# Editing a minibinder against a Gemmobacter DUF1007 family protein

The binder covered a largely hydrophobic surface on a DUF1007 family protein from Gemmobacter, made up of one face of a helix and the aromatic-rich loops beside it. All structures and binding outcomes here were predicted from modelled interfaces, and none was measured.

Target sequence: MRAVALALAVSLPLPVLAHPHVWIDTGVEVLFDAEGRAEALRLTWVYDDFYSMVLVEERGLDADHDGNATAAETAALQGFDMNWDTGFSGDTYLLSGEAPVPLGPPQDWTAKFEGGRLTSTHLRRIDPALPLTQPLRVQAYDPSFYNAYTIALPPTFTPALPQGCKAEVLAPDATAANEQLLAALAEYGADQDVEADFPAVGANFADELVVTCGAE

Starting binder, 91 residues: MRYRRIMKIFIILHNLFNFLTWKYGMDGDPLAEEFRRAYRRFLEYQYEYFEARYSDDNDEDYLEMLLERMEEILGEMIQLLMEMAEEINRR

Co-folded model of the target and the binder:
């Protein structure tokens, strides 16, 4: 009888496996210097209502249960999502054409709870500032597929989108993304190197902000 | 090291499964049910590995066999995710 193995599987809760997905509506602001170079990104994260409710209840931050934080509760929220482990990317990736561009650590953060949802913002500096000689591309994704991001908020540009530039948010091509997943998994599963890391396929499923400027 | 790596891959495969089933509406698909069965079999071996690891017995051959079974199931889960990706694109 395999009662030990079955009882063992039933009796071992794996909290990481039982966690709900976190859905985040994402906004991207691109800040430009006087020469039209990208000097920072400001990210807005609007957390789903279920995650928001759990977090505020855990911290006692909605005593009236009206879906809005008081001024004191809002002050207590500041930085709730800014305690990043070393090496965490912020689930945000900047590229110049095909070349990755590092983002600085989060700074100048804000947070609020209203309408039943947590919203945070934080700034990531780009140093040196990035000239737009190649398409500027911003991707939002979690490589572990725990958080799900959608660039659902309209992108904004400060002080303005430079003359000769256009911007659009692109959804992933589902067919291409799944073909790339299939190929990556087939190669990984062939398994001649058991020490190989799991393939990096998260970018293929990411929304992307693209800013393209003419030969200006 | 080997066990932690196996668990890391297992977690990512399960997260990817949850993402695909949610994004493409595959919760009732037979492939999703096959994945869930493999997932449960993995947990059975993982629990047995945990019990043997904390045992006063030093049975390294048994621990090795359990790790091999877990790795075999990871291979099954990978194959099922590949089949799910193909099915998604056929829709």

The binder had three helices and met the target mainly through helices 1 and 3. Each variant was built on the incumbent, the best design so far, and compared with it. All edits were to the binder.

## L43Y, Y47M, I78W

In helix 2, L43 had no steady target contact and Y47 touched target L12, while I78 in helix 3 lay against target L185 and Y188. The predicted verdict on this variant was strongly detrimental. No reliable binding pose emerged. Tryptophan may have been too bulky for the I78 site, but the edits could not be separated.

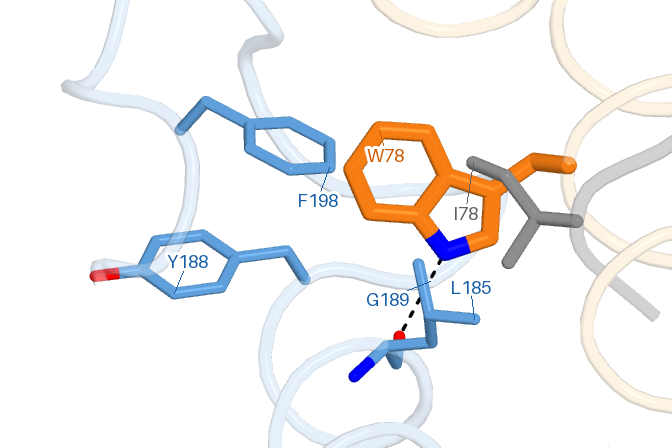
I78W beside target L185, Y188 and F198, with the old side chain gray, the new one orange and target residues blue. Here and below, any dashes link polar atoms that lie close in one sampled model; the text follows the consensus of the predictions, so the two can differ.

## N18M, Y47E, A85L

N18 in helix 1 rested on target H21, Y47 on target L12, and A85 in helix 3 on target N178. With these edits, the binder was predicted to hold the target about as tightly as before. The pose shifted, and L85 additionally reached target L181 and L182, but M18 only grazed H21 and E47 had no steady partner. Gains and losses may have cancelled, and the incumbent stayed.

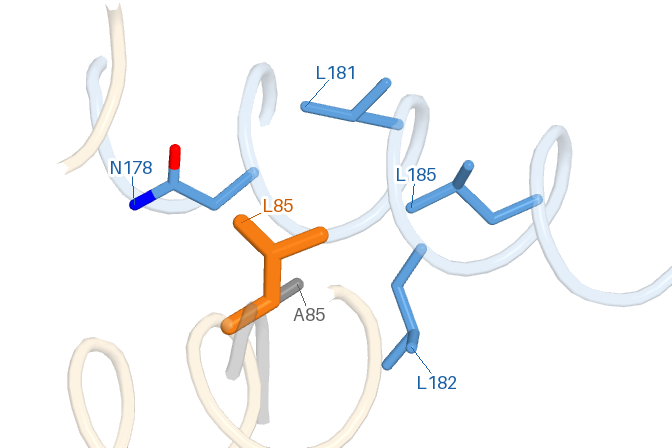
A85L with target N178, L181, L182 and L185.

## L16P

L16, in the middle of helix 1, sat among target F145, L181 and F198. Binding-wise, the variant was predicted to be severely impaired. The model could not place it with confidence. Proline lacks a backbone amide hydrogen, so it probably disrupted the helix as well as removing a central hydrophobic side chain.

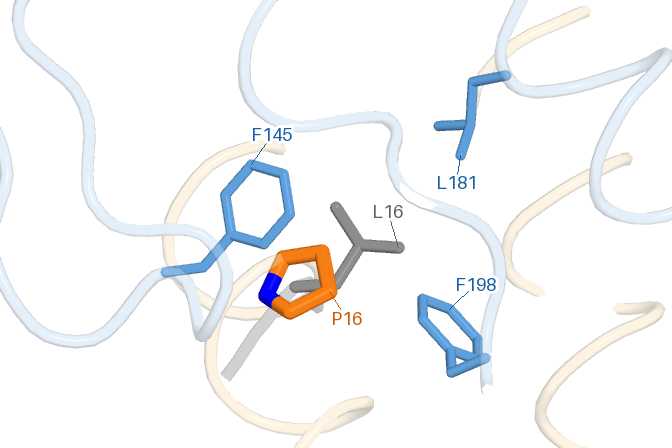
L16P with target F145, L181 and F198, the variant laid onto the earlier design's pose.

## I12N

I12 in helix 1 leaned on target F198. Grafting I12N onto the incumbent improved its predicted grip, and the edit was carried forward. N12 still touched F198, while binder L16 gained target L185 and binder L20 lost target F205. A polar side chain may suit this spot near target S144, although no new hydrogen bond appeared to explain the gain.

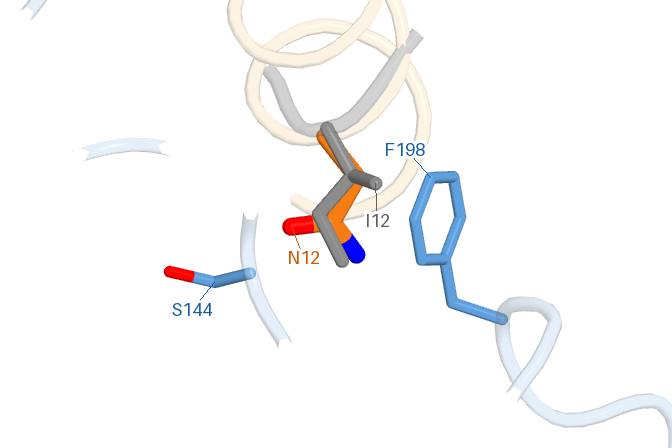
I12N with target S144 and F198.

## L20V

L20 in helix 1 packed against target L181. For this variant, predicted affinity declined sharply. V20 hardly reached L181, the pose moved, and hydrogen bonds from binder Y24 to target N178 and from binder N89 to the target T175 backbone disappeared. Valine was probably too short, and its β-branching also suits helices less well.

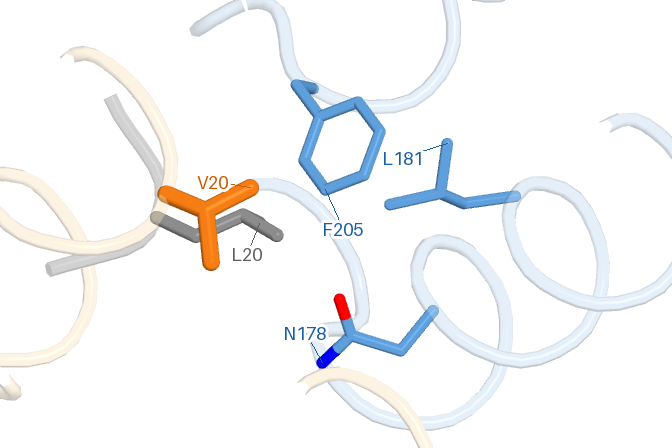
L20V with target N178, L181 and F205.

## I11E, A85L, E86R

I11 in helix 1 had no lasting target contact, while A85 and E86 in helix 3 touched target N178 and L182, respectively. The predicted verdict was that the edits were inconsequential, so none was kept. E11 found no partner, R86 stayed on L182, and L85 again added target L181 and L182. Binder Y24 lost target A174 and F205, which may have offset the extra packing.

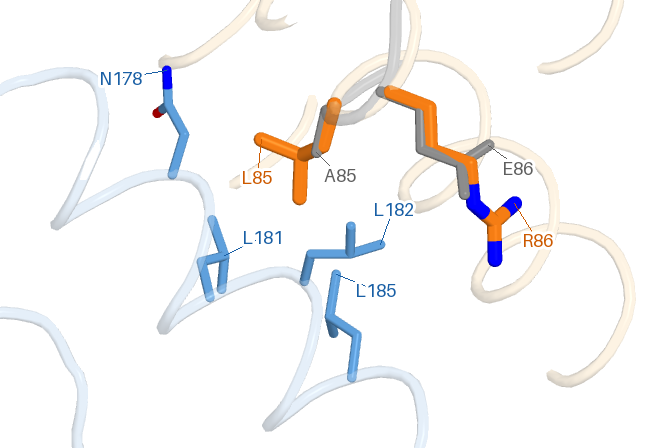
A85L and E86R with target N178, L181, L182 and L185, the old binder laid onto the new pose.

## I11E, E33R, Y47E

In the incumbent, neither I11 nor the helix 2 residues E33 and Y47 touched the target consistently. With these edits, the binder was predicted to bind more tightly, and all three were carried forward. E11 brushed target H19, while R33 and E47 made no steady contact. The contacts did not explain the gain. Surface charge or binder stability might have contributed, but no single edit could be credited.

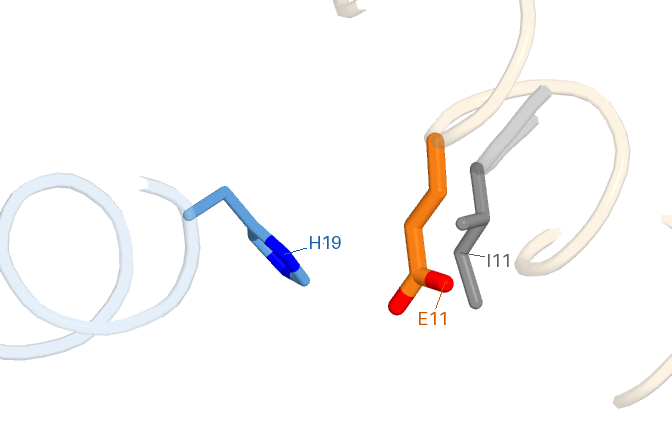
I11E with target H19.

## W22N, Y24L, A85K

In helix 1, W22 lay on target W23 and A148, and Y24 lay on target A174 and F205 while hydrogen-bonding to N178. A85 skimmed target N178, L181 and L182. Binding-wise, the variant was heavily impaired in the prediction, and no dependable pose was found. Losing both aromatic rings probably stripped packing from this end of the interface, though a charged lysine near the target's leucines could also have hurt.

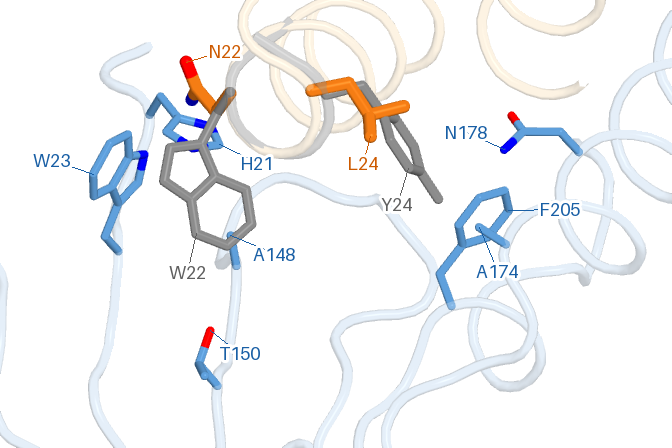
Y24L and W22N with target W23, A148, A174, N178 and F205, the variant laid onto the earlier design's pose.

## I9M, N12L, D61E

In helix 1, I9 touched target Y188 and N12 touched target F198; D61 in helix 3 had no steady contact. Grafting these edits onto the incumbent loosened its predicted grip. M9 moved to target V194, L12 touched target S144, V194 and F198, and E61 remained unengaged. Binder L16 lost target L185 and F198, so the wider reach at position 12 may have come at its neighbour's expense.

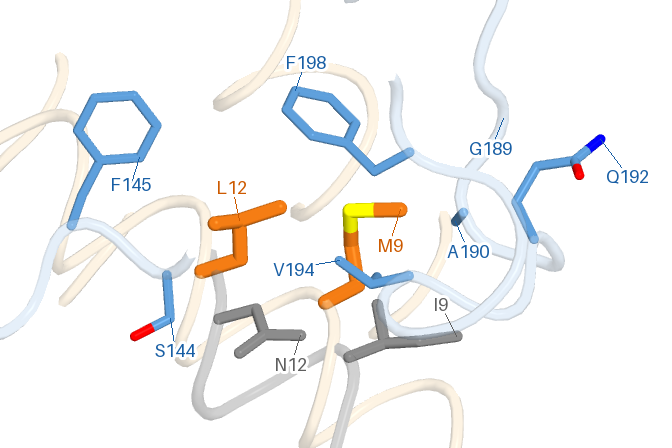
N12L and I9M with target S144, F145, V194 and F198.

## N12V, F19W, M82V

N12 touched target F198, and F19 in helix 1 nestled against target F145, A148 and F205. M82 in helix 3 spanned target L182, L185 and A186. For this variant, computed affinity fell steeply. V12 kept F198, but W19 lost A148, V82 lost A186, and binder L16 lost L185 and F198 in a shifted pose. A larger ring and a shorter helix 3 side chain may both have fitted poorly, but neither was tested alone.

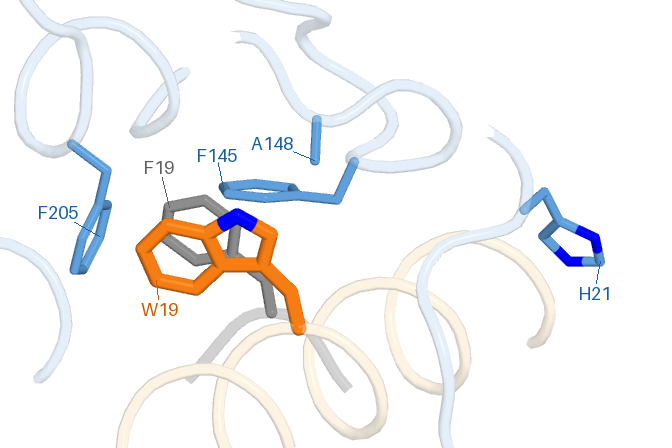
F19W with target H21, F145, A148 and F205.

## N12L

This edit changed only N12, which rested on target F198. The predicted verdict was strongly detrimental. L12 touched target S144 as well as F198, but the pose shifted, separating binder L16 from target L185 and binder I88 from target N178. Asparagine had now outperformed both isoleucine and leucine in single edits, and the valine variant had also fared badly, suggesting a preference for a compact polar residue.

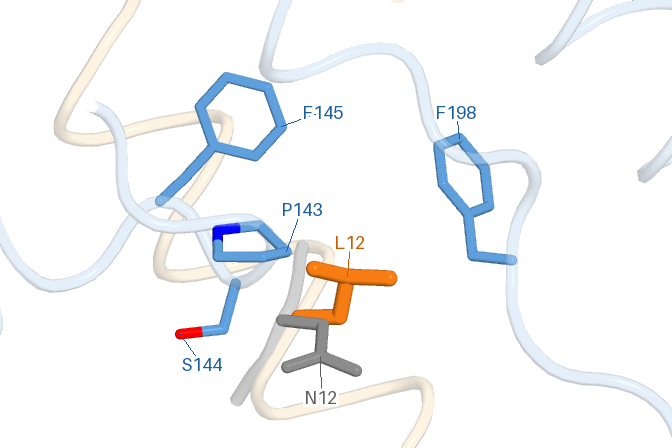
N12L with target P143, S144, F145 and F198.

## I9M, E11D, E71A

I9 touched target Y188, E11 grazed target H19, and E71 in helix 3 had no steady partner. With these edits, the binder was expected to bind more tightly, and the variant became the incumbent. M9 reached both target Y188 and F198, D11 lost H19, and A71 brushed target V194. Binder R5 formed a salt bridge with target E195, binder L13 met F198, and binder L74 met V194.

Flexible methionine and the removal of a glutamate near this acidic loop may have let it settle against the binder. Credit belonged to the set, since I9M had also appeared in a losing variant.

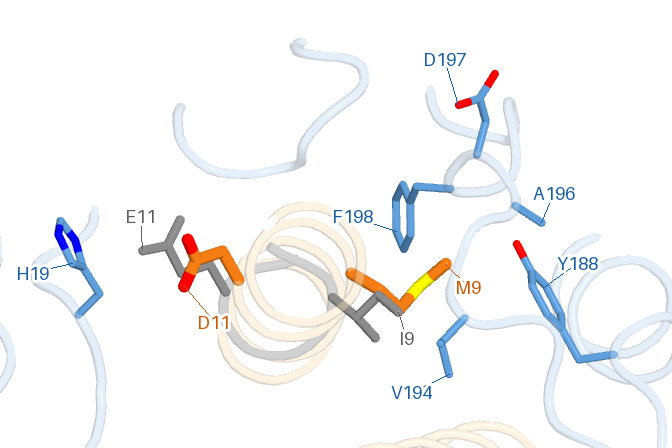
I9M and E11D with target H19, Y188, V194 and F198.

## M82F

M82 lay across target L182, L185 and A186. Binding-wise, the variant was predicted to be greatly impaired. F82 kept the same partners, but binder N89 lost its hydrogen bond to the target T175 backbone. The rigid ring perhaps fitted the target helix less well than methionine's flexible chain.

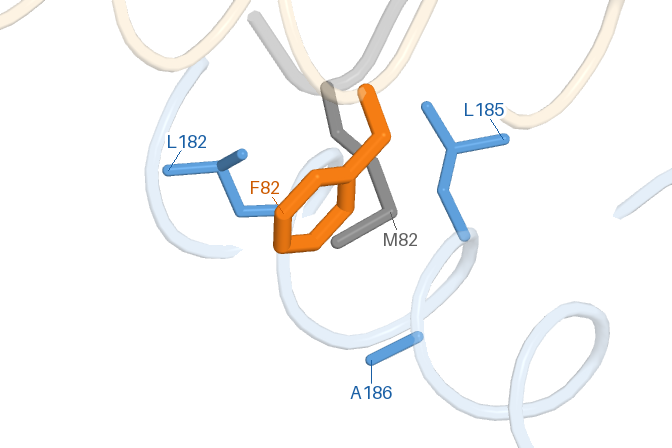
M82F with target L182, L185 and A186.

## R5W

R5, early in helix 1, packed against target E195 and formed a salt bridge with it. Grafting R5W onto the incumbent weakened its modelled grip. W5 touched target Q192 and E195 and hydrogen-bonded to the A196 backbone. However, the pose changed, binder M9 and L13 left target F198, and binder L74 left target V194. The ring's contacts apparently could not replace the charge pair and the lost packing.

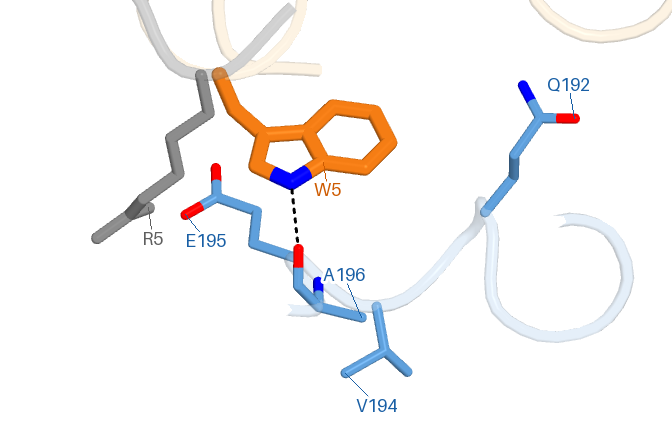
R5W with target Q192, V194, E195 and A196.

## H14T, L16I, Y39Q

H14 in helix 1 touched target A18, L16 contacted target F145, L181 and F198, and Y39 in helix 2 skimmed target L17. For this variant, predicted affinity dropped a long way. T14 and Q39 made no steady contact. I16 kept its partners, but binder M9, N12 and L13 all lost F198 as the pose moved. Added β-branching may have disturbed helix 1, though no edit was isolated.

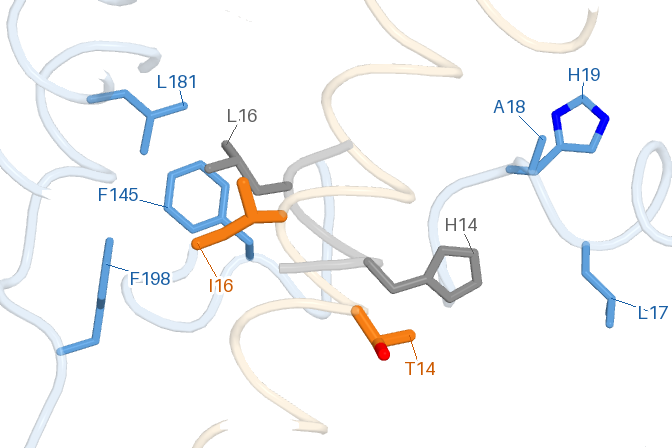
L16I and H14T with target A18, F145, L181 and F198.

## I6L, K23L, A71E

In helix 1, I6 had no steady contact and K23 grazed target P172, while A71 in helix 3 grazed target V194. The predicted verdict was strongly detrimental. L6 stayed unengaged, and L23 and E71 only brushed target F205 and Q192, respectively. In the altered pose, binder M9 and L13 lost target F198. Restoring glutamate near the acidic loop was one possible cause.

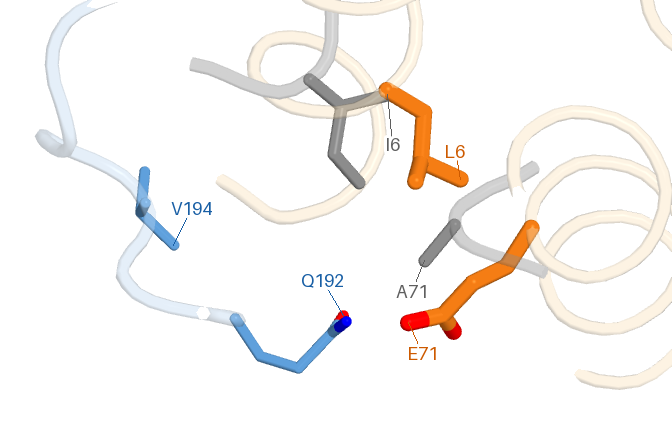
A71E and I6L with target Q192 and V194.

## L13Y, N18W, K23W

Along helix 1, L13 touched target F198, N18 touched target H21, and K23 lay lightly against target P172. With these edits, the binder was predicted to bind far less tightly. Y13 hydrogen-bonded to target Y188, W18 spread over target H21, W23 and A148, and binder W23 packed against P172. Yet the pose shifted, with binder M9 losing target Y188 and F198 and binder L20 losing target F205. The bulky rings probably displaced better-fitting contacts.

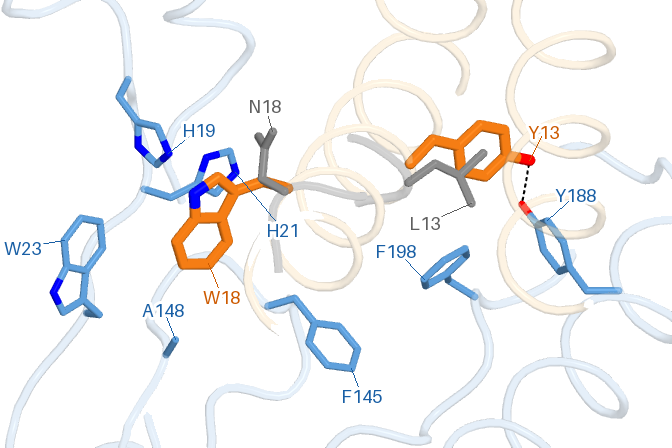
N18W and L13Y with target H21, W23, A148, Y188 and F198.

## The resulting design

The best design came from the I9M, E11D, E71A variant and differed from the start by I9M, I11D, I12N, E33R, Y47E and E71A. It was predicted to bind far better than the starting binder, with a confidently modelled interface.

Final binder: MRYRRIMKMFDNLHNLFNFLTWKYGMDGDPLAREFRRAYRRFLEYQEEYFEARYSDDNDEDYLEMLLERMAEILGEMIQLLMEMAEEINRR

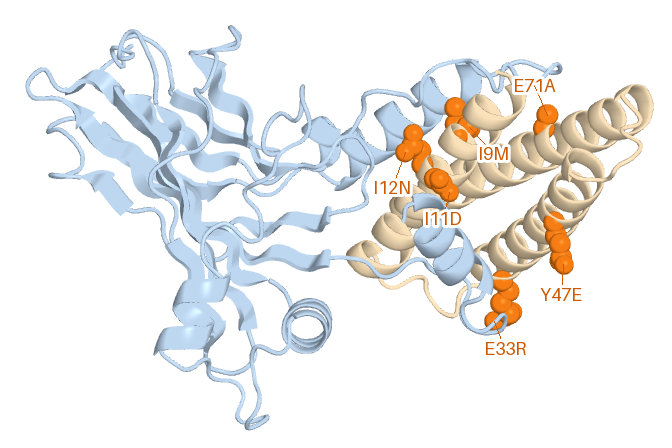
The whole final complex, with the target pale blue, the binder pale orange and side chains that differ from the start as orange spheres.

## What this target wants from a binder

The predictions favored a hydrophobic core on helix 1, with L16, F19 and L20 covering target F145, L181, F198 and F205. Beside it, M9 and L13 met F198, asparagine was preferred at position 12, and R5 paired with target E195. Aromatic W22 and Y24 covered target W23 and F205 at the other end, although they were only edited together.

On helix 3, the favored design laid aliphatic I78 and flexible M82 against target L185 and its neighbours, with N89 hydrogen-bonded to the target T175 backbone. Leucine at binder position 85 added contacts without a predicted benefit.

The predictions argued against proline at 16, shortening to valine at 20, aliphatic residues at 12, tryptophan at 5 and phenylalanine at 82. Overall they favored side chains that preserved the existing fit over larger ones that merely touched more of the target.